An arginine projects from a helix of the target, a bacterial Roadblock/LC7 family protein, near a stretch of acidic and hydrophobic residues. The binder facing it is a nanobody.

Target sequence: MSFRAHLEQVCRSVDGAVACSLMGMDGIEIDTHLTGEGDVADVRSLLVEYSGVLRSAREAAEAHEAGGVAEVAIATDKLLAVARQVSPEYFMVVALTPGGNLGKARYLLRVTAPKLEEEL

Starting nanobody: EVQLVESGGGLVQAGGSLRLSCAASGFTFRRSLLDWYRQAPGKQRVVVASIYILGGTVYSNSVKGRFTISRDNAKNTVYLQMNSLKPEDTAVYYCAANVRVAPFGGEQYWGQGTQVTVSS

This is the structural model for those sequences.
């Protein structure tokens, strides 16, 4: 219950949000909230690709002794997404339309992640 | 042994309805994320509906408003109610379960599929 409520709140609070997901680092989707504009097929595809990007970022950080990866954001002409590490095993992702408020999404993930970690 | 067995497919005229069932065994059903995927001829398999552990549901835009996913944890069964069917809904429909194996990580299991054919 508390996981879903946090995901719903993030989606409601961020202009342009289409989905907020809690994911395992292995790519397993734990819970997802879609806004009325979200499509599960599009979000599922994004989550698979983003898992690969996160693995690559972690490998790069390790190779350069940069420590752990806290956050990865992608902003393209047609896609905005931000992922934030919640625990060693889990991360959150918010997907947004191109006009979405990426900065607020990043902030909300930062303040929400500790709350989700307590529930894990 | 994990098993997922779909049933309820068949031939139906456009505008009609079908209810798919997926009977599950061999894993803790109530703790699993359950999906319906479909694969149209010549296309890749895509998710059309998902139902999370606490009952939240998400849909692809192509079926939103017409399809309803539900689960009965007492019967270890997930359902897909398909209304207002269109020829474009013709596909093999697959039930999938995403099962947590440890604090992180998991496995995805598939049924063998059930054919749905929508004639004009």
């Amino acid at each position: 219950m508390s996981f879903r409520a946090h995901l719903e709140q993030v989606c409601r609070s961020v202009d342009g949000a289409v989905a907020c997901s809690l994911m395992g680092m292995d790519g397993i989707e734990i819970d997802t909230h879609l806004t009325g504009e979200g499509d599960v097929a599009d979000v599922r595809s994004l989550l698979v690709e983003y898992s690969g990007v996160l693995r690559s970022a972690r490998e790069a950080a390790e190779a350069h002794e940069a420590g752990g990866v806290a956050e990865v954001a992608i902003a393209t002409d047609k896609l905005l997404a931000v992922a934030r590490q919640v625990s060693p095993e889990y991360f959150m992702v918010v997907a947004l339309t191109p006009g979405g408020n990426l900065g607020k999404a990043r902030y909300l993930l930062r303040v929400t992640a500790p709350k989700l970690e307590e529930e894990l | 042994e994990v098993q997922l067995v779909e049933s309820g497919g068949g031939l139906v005229q456009a505008g009609g309805s079908l209810r798919l069932s997926c009977a599950a065994s061999g894993f803790t059903f109530r703790r699993s994320l359950l999906d319906w995927y479909r694969q149209a001829p010549g296309k890749q398999r895509v998710v059309v509906a998902s139902i999370y552990i606490l009952g939240g549901t998400v849909y692809s835009n192509s079926v939103k408003g017409r399809f309803t996913i539900s689960r009965d944890n007492a019967k270890n069964t997930v359902y897909l109610q398909m209304n207002s069917l269109k020829p474009e809904d013709t596909a093999v429909y697959y039930c999938a379960a995403n099962v947590r194996v440890a604090p992180f990580g998991g496995e995805q299991y598939w049924g063998q599929g059930t054919q749905v054919t929508v004639s004009s």

All structures and binding effects here are computed estimates, untested by experiment. Numbering runs sequentially along each chain, without an antibody scheme, and residues belong to the binder unless assigned to the target.

At the outset that arginine, target Arg44, forms a salt bridge with Asp35 and hydrogen bonds with Tyr37 and Ser50. We compare each variant with the parent, the best design so far, which changes only when a variant surpasses it.

## A proline in CDR3

If we introduce p.Pro103Trp, should we expect the binder to improve? No, expect a decline. Pro103 has no steady target contact, and the variant cannot be placed reliably. Proline's rigidity may help shape the loop.

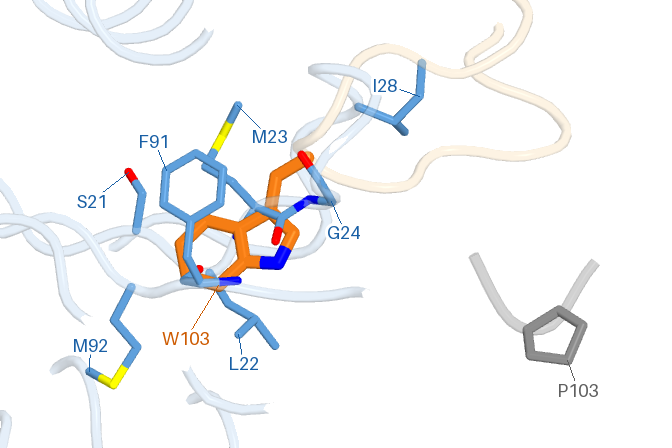
Overlay of p.Pro103Trp on the parent's pose, with the old side chain gray, the new one orange, and target residues including Met23, Ile28 and Phe91 blue. Here and below, any dashes link polar atoms that lie close in one sampled model; the text goes by what most predictions agree on, which may be fewer bonds.

## The CDR2 tyrosine

Suppose p.Tyr52Asn is present: is the binder poorer? Yes, it is predicted to be. Tyr52 lies along target residues Glu29 to Thr32, hydrogen bonding to both ends. The variant's position is uncertain, but asparagine probably cannot cover that surface.

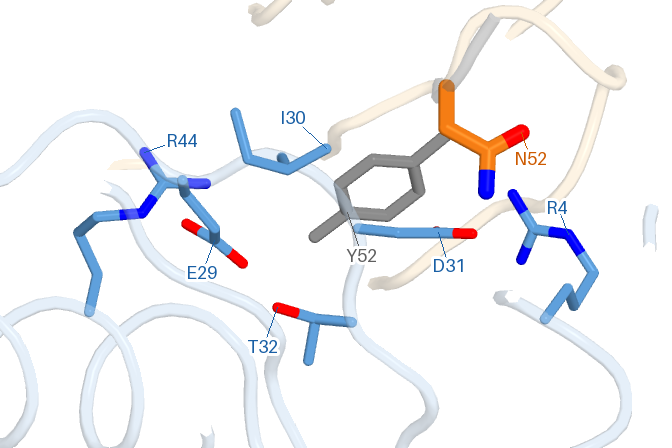
Overlay of p.Tyr52Asn on the parent's pose, beside target Glu29 to Thr32.

## Rings in CDR2

Is p.Ser50Tyr + p.Tyr52His predicted to bind more strongly? No, more weakly. No dependable arrangement replaces Ser50's bond to target Arg44 and Tyr52's packing on the strand. Crowding at 50 or a smaller ring at 52 could be responsible.

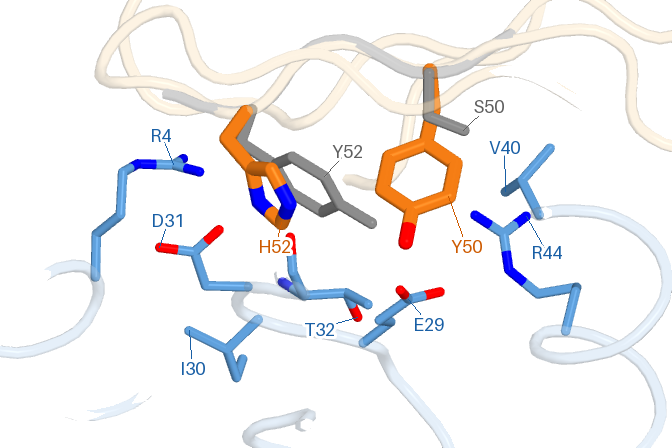
Overlay of p.Ser50Tyr + p.Tyr52His on the parent's pose, with target Glu29, Thr32 and Arg44.

## Moving a charge

Should we expect p.Arg100Gln + p.Gly105Arg to help? No, expect a decline. In the parent, Arg100 hydrogen bonds to and rests against target Tyr90, while Gly105 grazes target Asp26. The new contacts are unresolved, and we cannot blame either substitution alone.

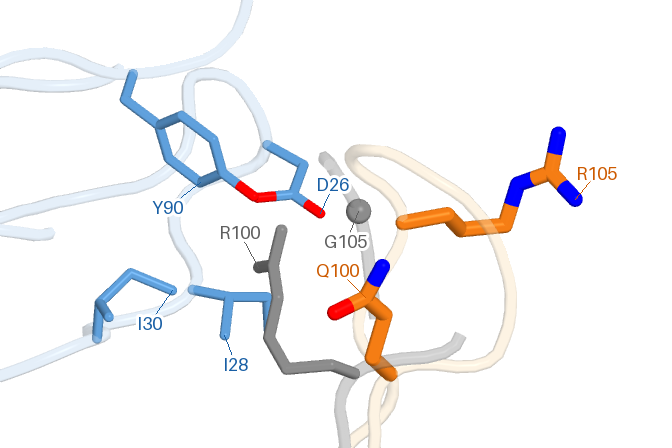
Overlay of p.Arg100Gln + p.Gly105Arg on the parent's pose, with target Asp26 and Tyr90.

## An acid and a serine

Would p.Ser50Glu + p.Tyr52Ser make a poorer binder? Yes, by prediction. Glutamate could in principle turn the hydrogen bond with target Arg44 into a salt bridge, but no convincing complex emerges. Losing Tyr52's ring may also contribute.

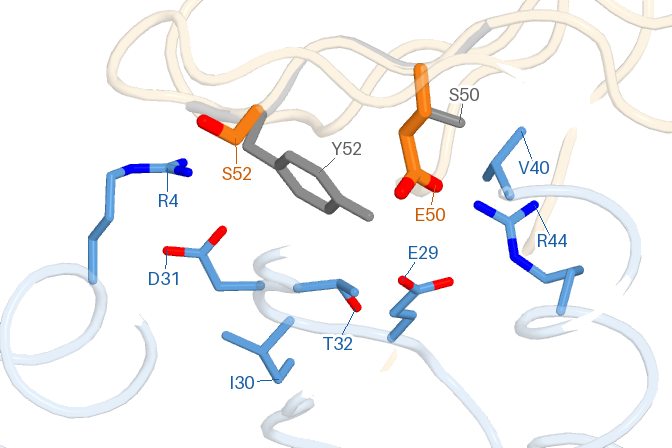
Overlay of p.Ser50Glu + p.Tyr52Ser on the parent's pose, with target Glu29, Thr32 and Arg44.

## A glycine in CDR2

Is p.Gly56Trp predicted to bind more strongly? No, it appears weaker. Gly56 just brushes target Arg4, and the variant's placement is unreliable. There may be too little room for an indole ring.

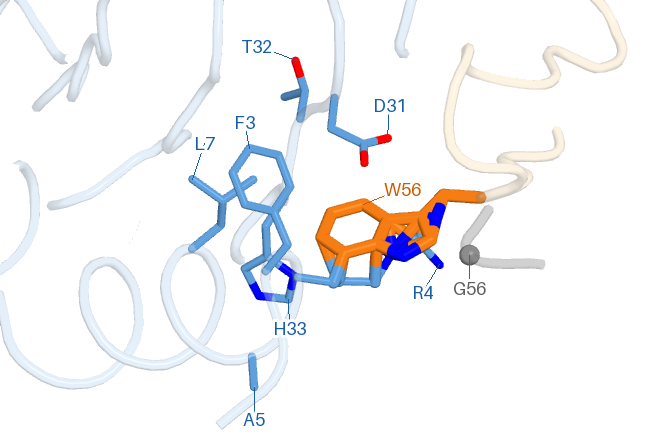
The p.Gly56Trp site, with target Phe3, Arg4 and Asp31.

## A backbone contact

If we introduce p.Gly106Leu, should the binder improve? No, expect a decline. The backbone of Gly106 in CDR3 hydrogen bonds to target Asp26. Leucine leaves the docking uncertain, perhaps because this stretch needs glycine's flexibility.

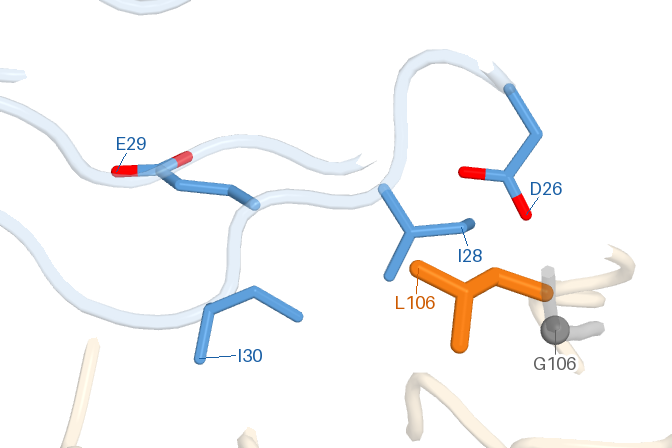
Overlay of p.Gly106Leu on the parent's pose, with target Asp26 and Ile28.

## Removing a methyl

Suppose p.Thr57Ser is present: is the binder poorer? No, it is predicted to be better, and becomes the parent. Thr57 in CDR2 has no steady contact, and serine only grazes target Arg4. Elsewhere, Leu54 gains packing on target Ile30 and Arg100 on target Ile28, while Phe104 leaves target Glu89, so the benefit may be indirect.

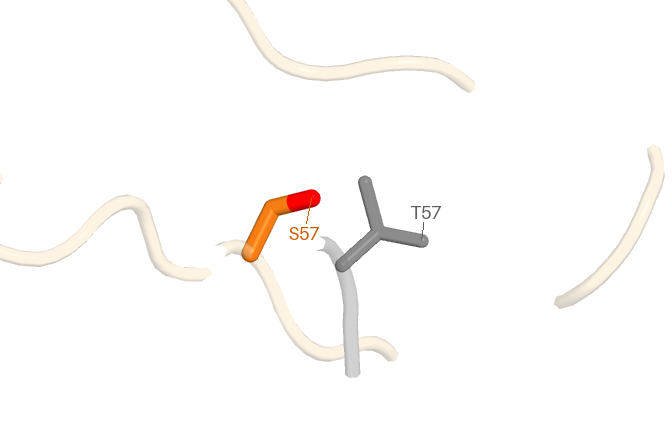
The p.Thr57Ser site, with no target residue close enough to draw.

## Glutamate alone

Is p.Ser50Glu predicted to bind more strongly? No, far more weakly. Serine hydrogen bonds to target Arg44, whereas glutamate yields no trustworthy complex. Asp35 already pairs with that arginine, so another acid may bring crowding and repulsion.

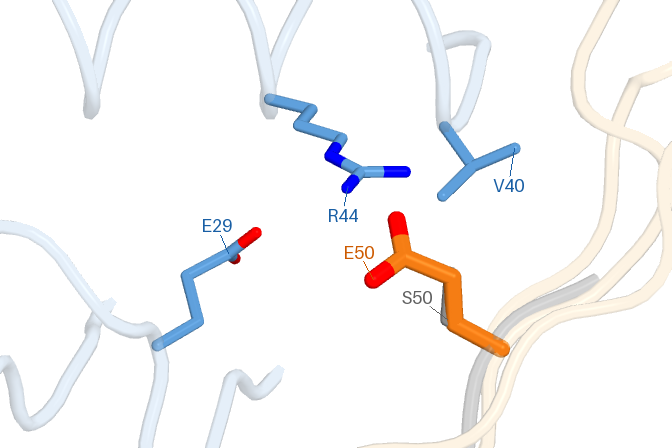
The p.Ser50Glu site, with target Glu29, Val40 and Arg44.

## The CDR1 leucine

Should we expect p.Leu33Asp to help? No, expect a steep decline. Leu33 now rests against target Ile28, and the variant cannot be positioned with confidence. Aspartate probably sacrifices hydrophobic contact while bringing negative charge near target Glu29.

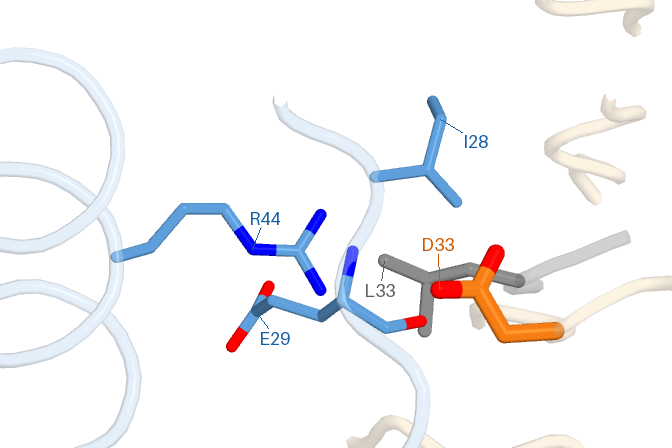
The p.Leu33Asp site, with target Ile28, Glu29 and Arg44.

## The CDR2 valine

Would p.Val58Tyr make a poorer binder? Yes, that is the prediction. Valine nestles against target Leu34 and Val40. Tyrosine's contacts are unresolved, but its ring may be too large for that space.

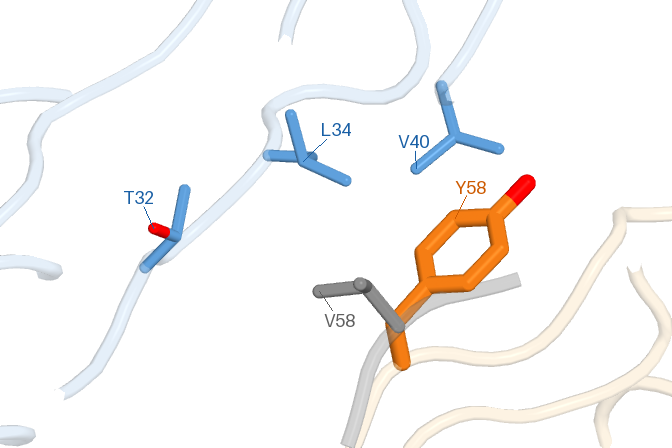
The p.Val58Tyr site, with target Thr32, Leu34 and Val40.

## A polar pair

Is p.Leu33Asp + p.Tyr52Asn predicted to bind more strongly? No, far more weakly. The parent's side chains together cover target Ile28 through Thr32, and their replacements give no reliable fit. Each substitution also fares poorly alone.

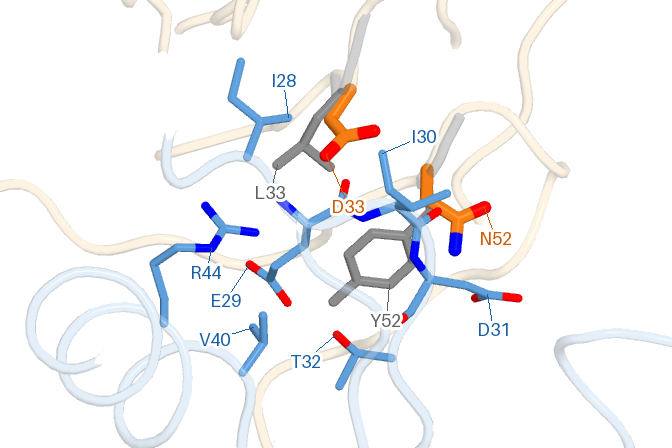
Overlay of p.Leu33Asp + p.Tyr52Asn on the parent's pose, beside target Ile28 to Thr32.

## Lysine in CDR3

If we introduce p.Gly105Lys, should the binder improve? Yes, improvement is expected, and we carry it forward. Like glycine, lysine only skims target Asp26, though opposite charges may help. Leu54 gains a backbone hydrogen bond with target Ile30, and Phe104 meets target Met25. Meanwhile Tyr59, Asn61 and Lys64 lose contacts along target Gly38 to Val40.

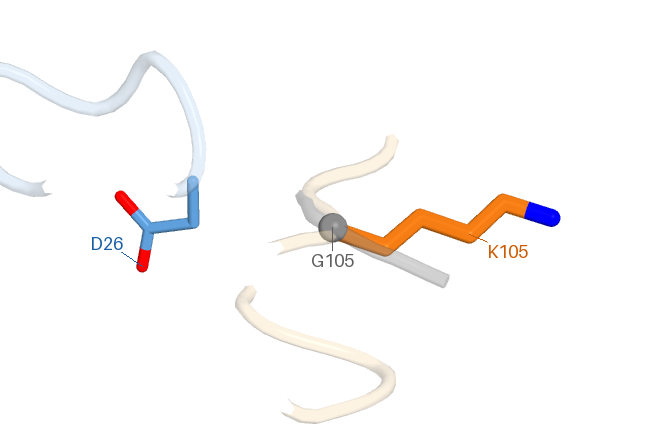
The p.Gly105Lys site, with target Asp26.

## A shorter acid

Suppose p.Ser50Asp is present: is the binder poorer? Yes, far poorer by prediction. Serine's bond to target Arg44 again gives way to an uncertain complex. Shortening the acid is no remedy, suggesting that this position prefers something small and neutral.

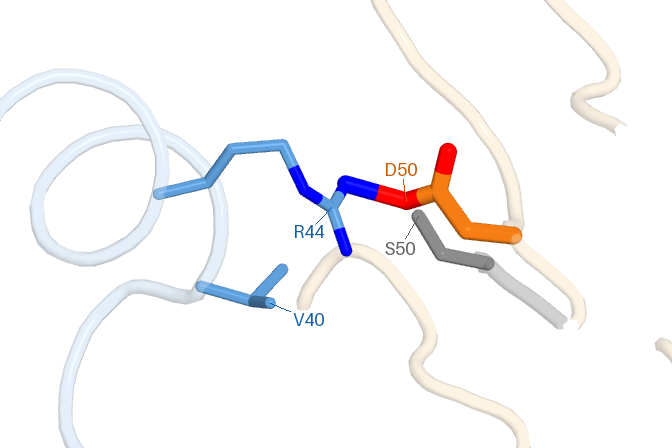
The p.Ser50Asp site, with target Val40 and Arg44.

## Trimming an arginine

Is p.Arg100Ala predicted to bind more strongly? No, far more weakly, and its placement is doubtful. In this parent Arg100 only brushes target Asp26, Ile28 and Glu89, so contacts do not explain so large a drop. Longer-range attraction to the acids might.

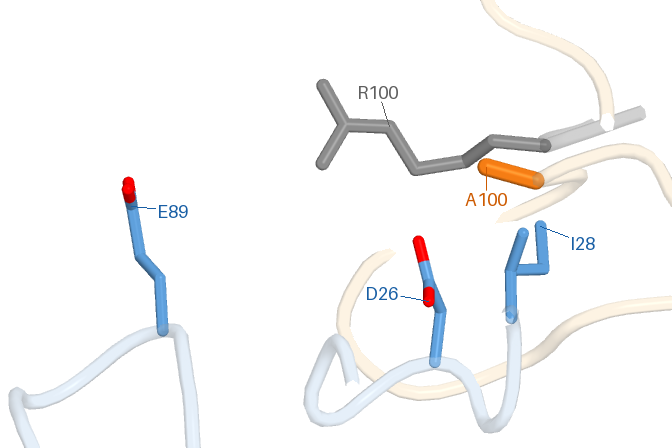
The p.Arg100Ala site, with target Asp26, Ile28 and Glu89.

## Rings in CDR3

Should we expect p.Gly106His + p.Gln108Phe to help? No, expect a steep decline. Histidine hydrogen bonds to target Asp26, as glycine's backbone does, and leans on target Ile28. Phenylalanine loses glutamine's faint contact with target Arg44. The contacts along target Gly38 to Val40 return, but Leu54's backbone bond to target Ile30 disappears. That loss may matter, though the contacts give no clear explanation.

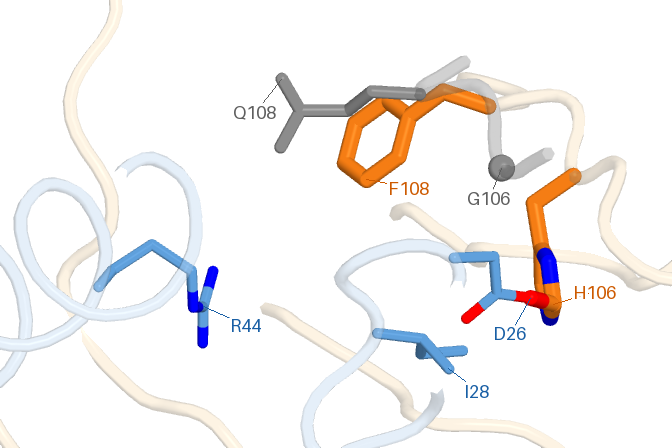
The p.Gly106His + p.Gln108Phe sites, with target Asp26, Ile28 and Arg44.

## Smaller side chains

Would p.Val58Ser + p.Phe104Gly make a poorer binder? No, a far better one is predicted, and both substitutions are kept. Ser58 retains valine's packing against target Leu34 and Val40, while position 104 trades contact with target Met25 for a light touch on target Asp26.

Gly106 loses its backbone bond to that aspartate, but Tyr59, Asn61 and Lys64 recover their contacts and Leu54 keeps its backbone bond. Less bulk may let both regions settle together, though we cannot credit either substitution alone.

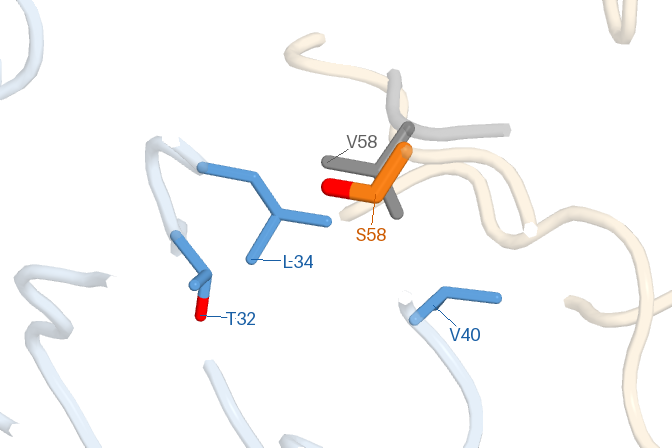
The p.Val58Ser site, with target Thr32, Leu34 and Val40.

## Paired histidines

Is p.Leu33His + p.Tyr52His predicted to bind more strongly? No, far more weakly. Leu33 sits against target Ile28 and Arg44, and Tyr52 against target Glu29, Asp31 and Thr32. The histidines give no dependable arrangement, perhaps because their compact, polar rings reproduce this packing poorly.

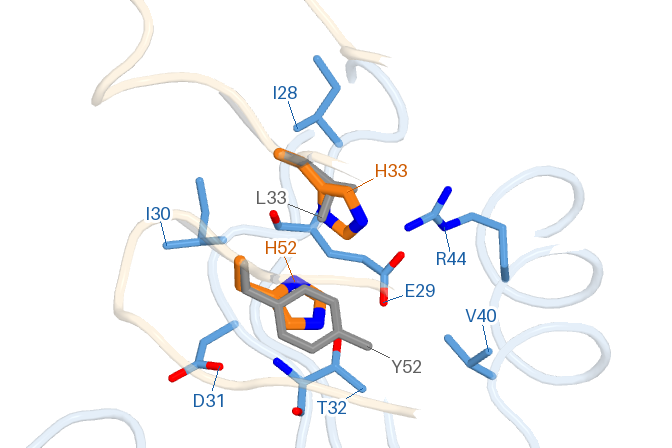
Overlay of p.Leu33His + p.Tyr52His on the parent's pose, with target Ile28 to Thr32 and Arg44.

## What does this target want?

The best design carries p.Thr57Ser + p.Val58Ser + p.Phe104Gly + p.Gly105Lys and is predicted to bind far better than the starting nanobody.

Its sequence: EVQLVESGGGLVQAGGSLRLSCAASGFTFRRSLLDWYRQAPGKQRVVVASIYILGGSSYSNSVKGRFTISRDNAKNTVYLQMNSLKPEDTAVYYCAANVRVAPGKGEQYWGQGTQVTVSS

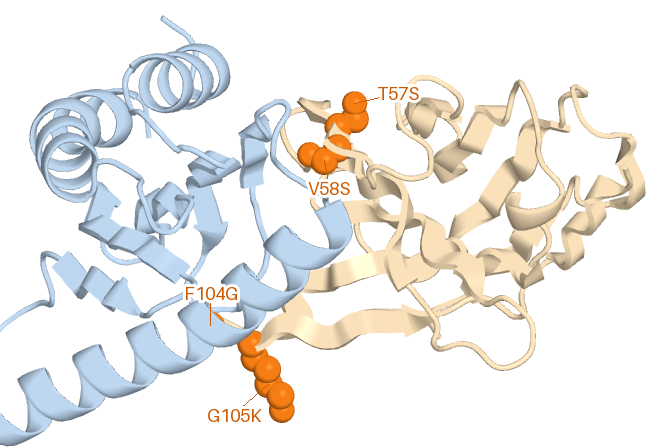
The final complex, with the target pale blue, the binder pale orange, and side chains that differ from the start as orange spheres.

Around target Arg44, the predictions favor the Asp35 salt bridge, a small neutral serine at 50 and a hydrophobic leucine at 33. Along target Glu29 to Thr32, they favor Tyr52's broad ring, with the backbones of Ile53 and Leu54 bonding to target Ile30. Val47, Ser58, Tyr59, Asn61 and Lys64 hold the region around target Val40.

They also favor serine at 57, small residues at 58 and 104 taken together, and positive side chains at 100 and 105 near the target's acids. They argue against acids at 33 or 50, replacing Tyr52, and bulky side chains at 56, 58, 103 or 106.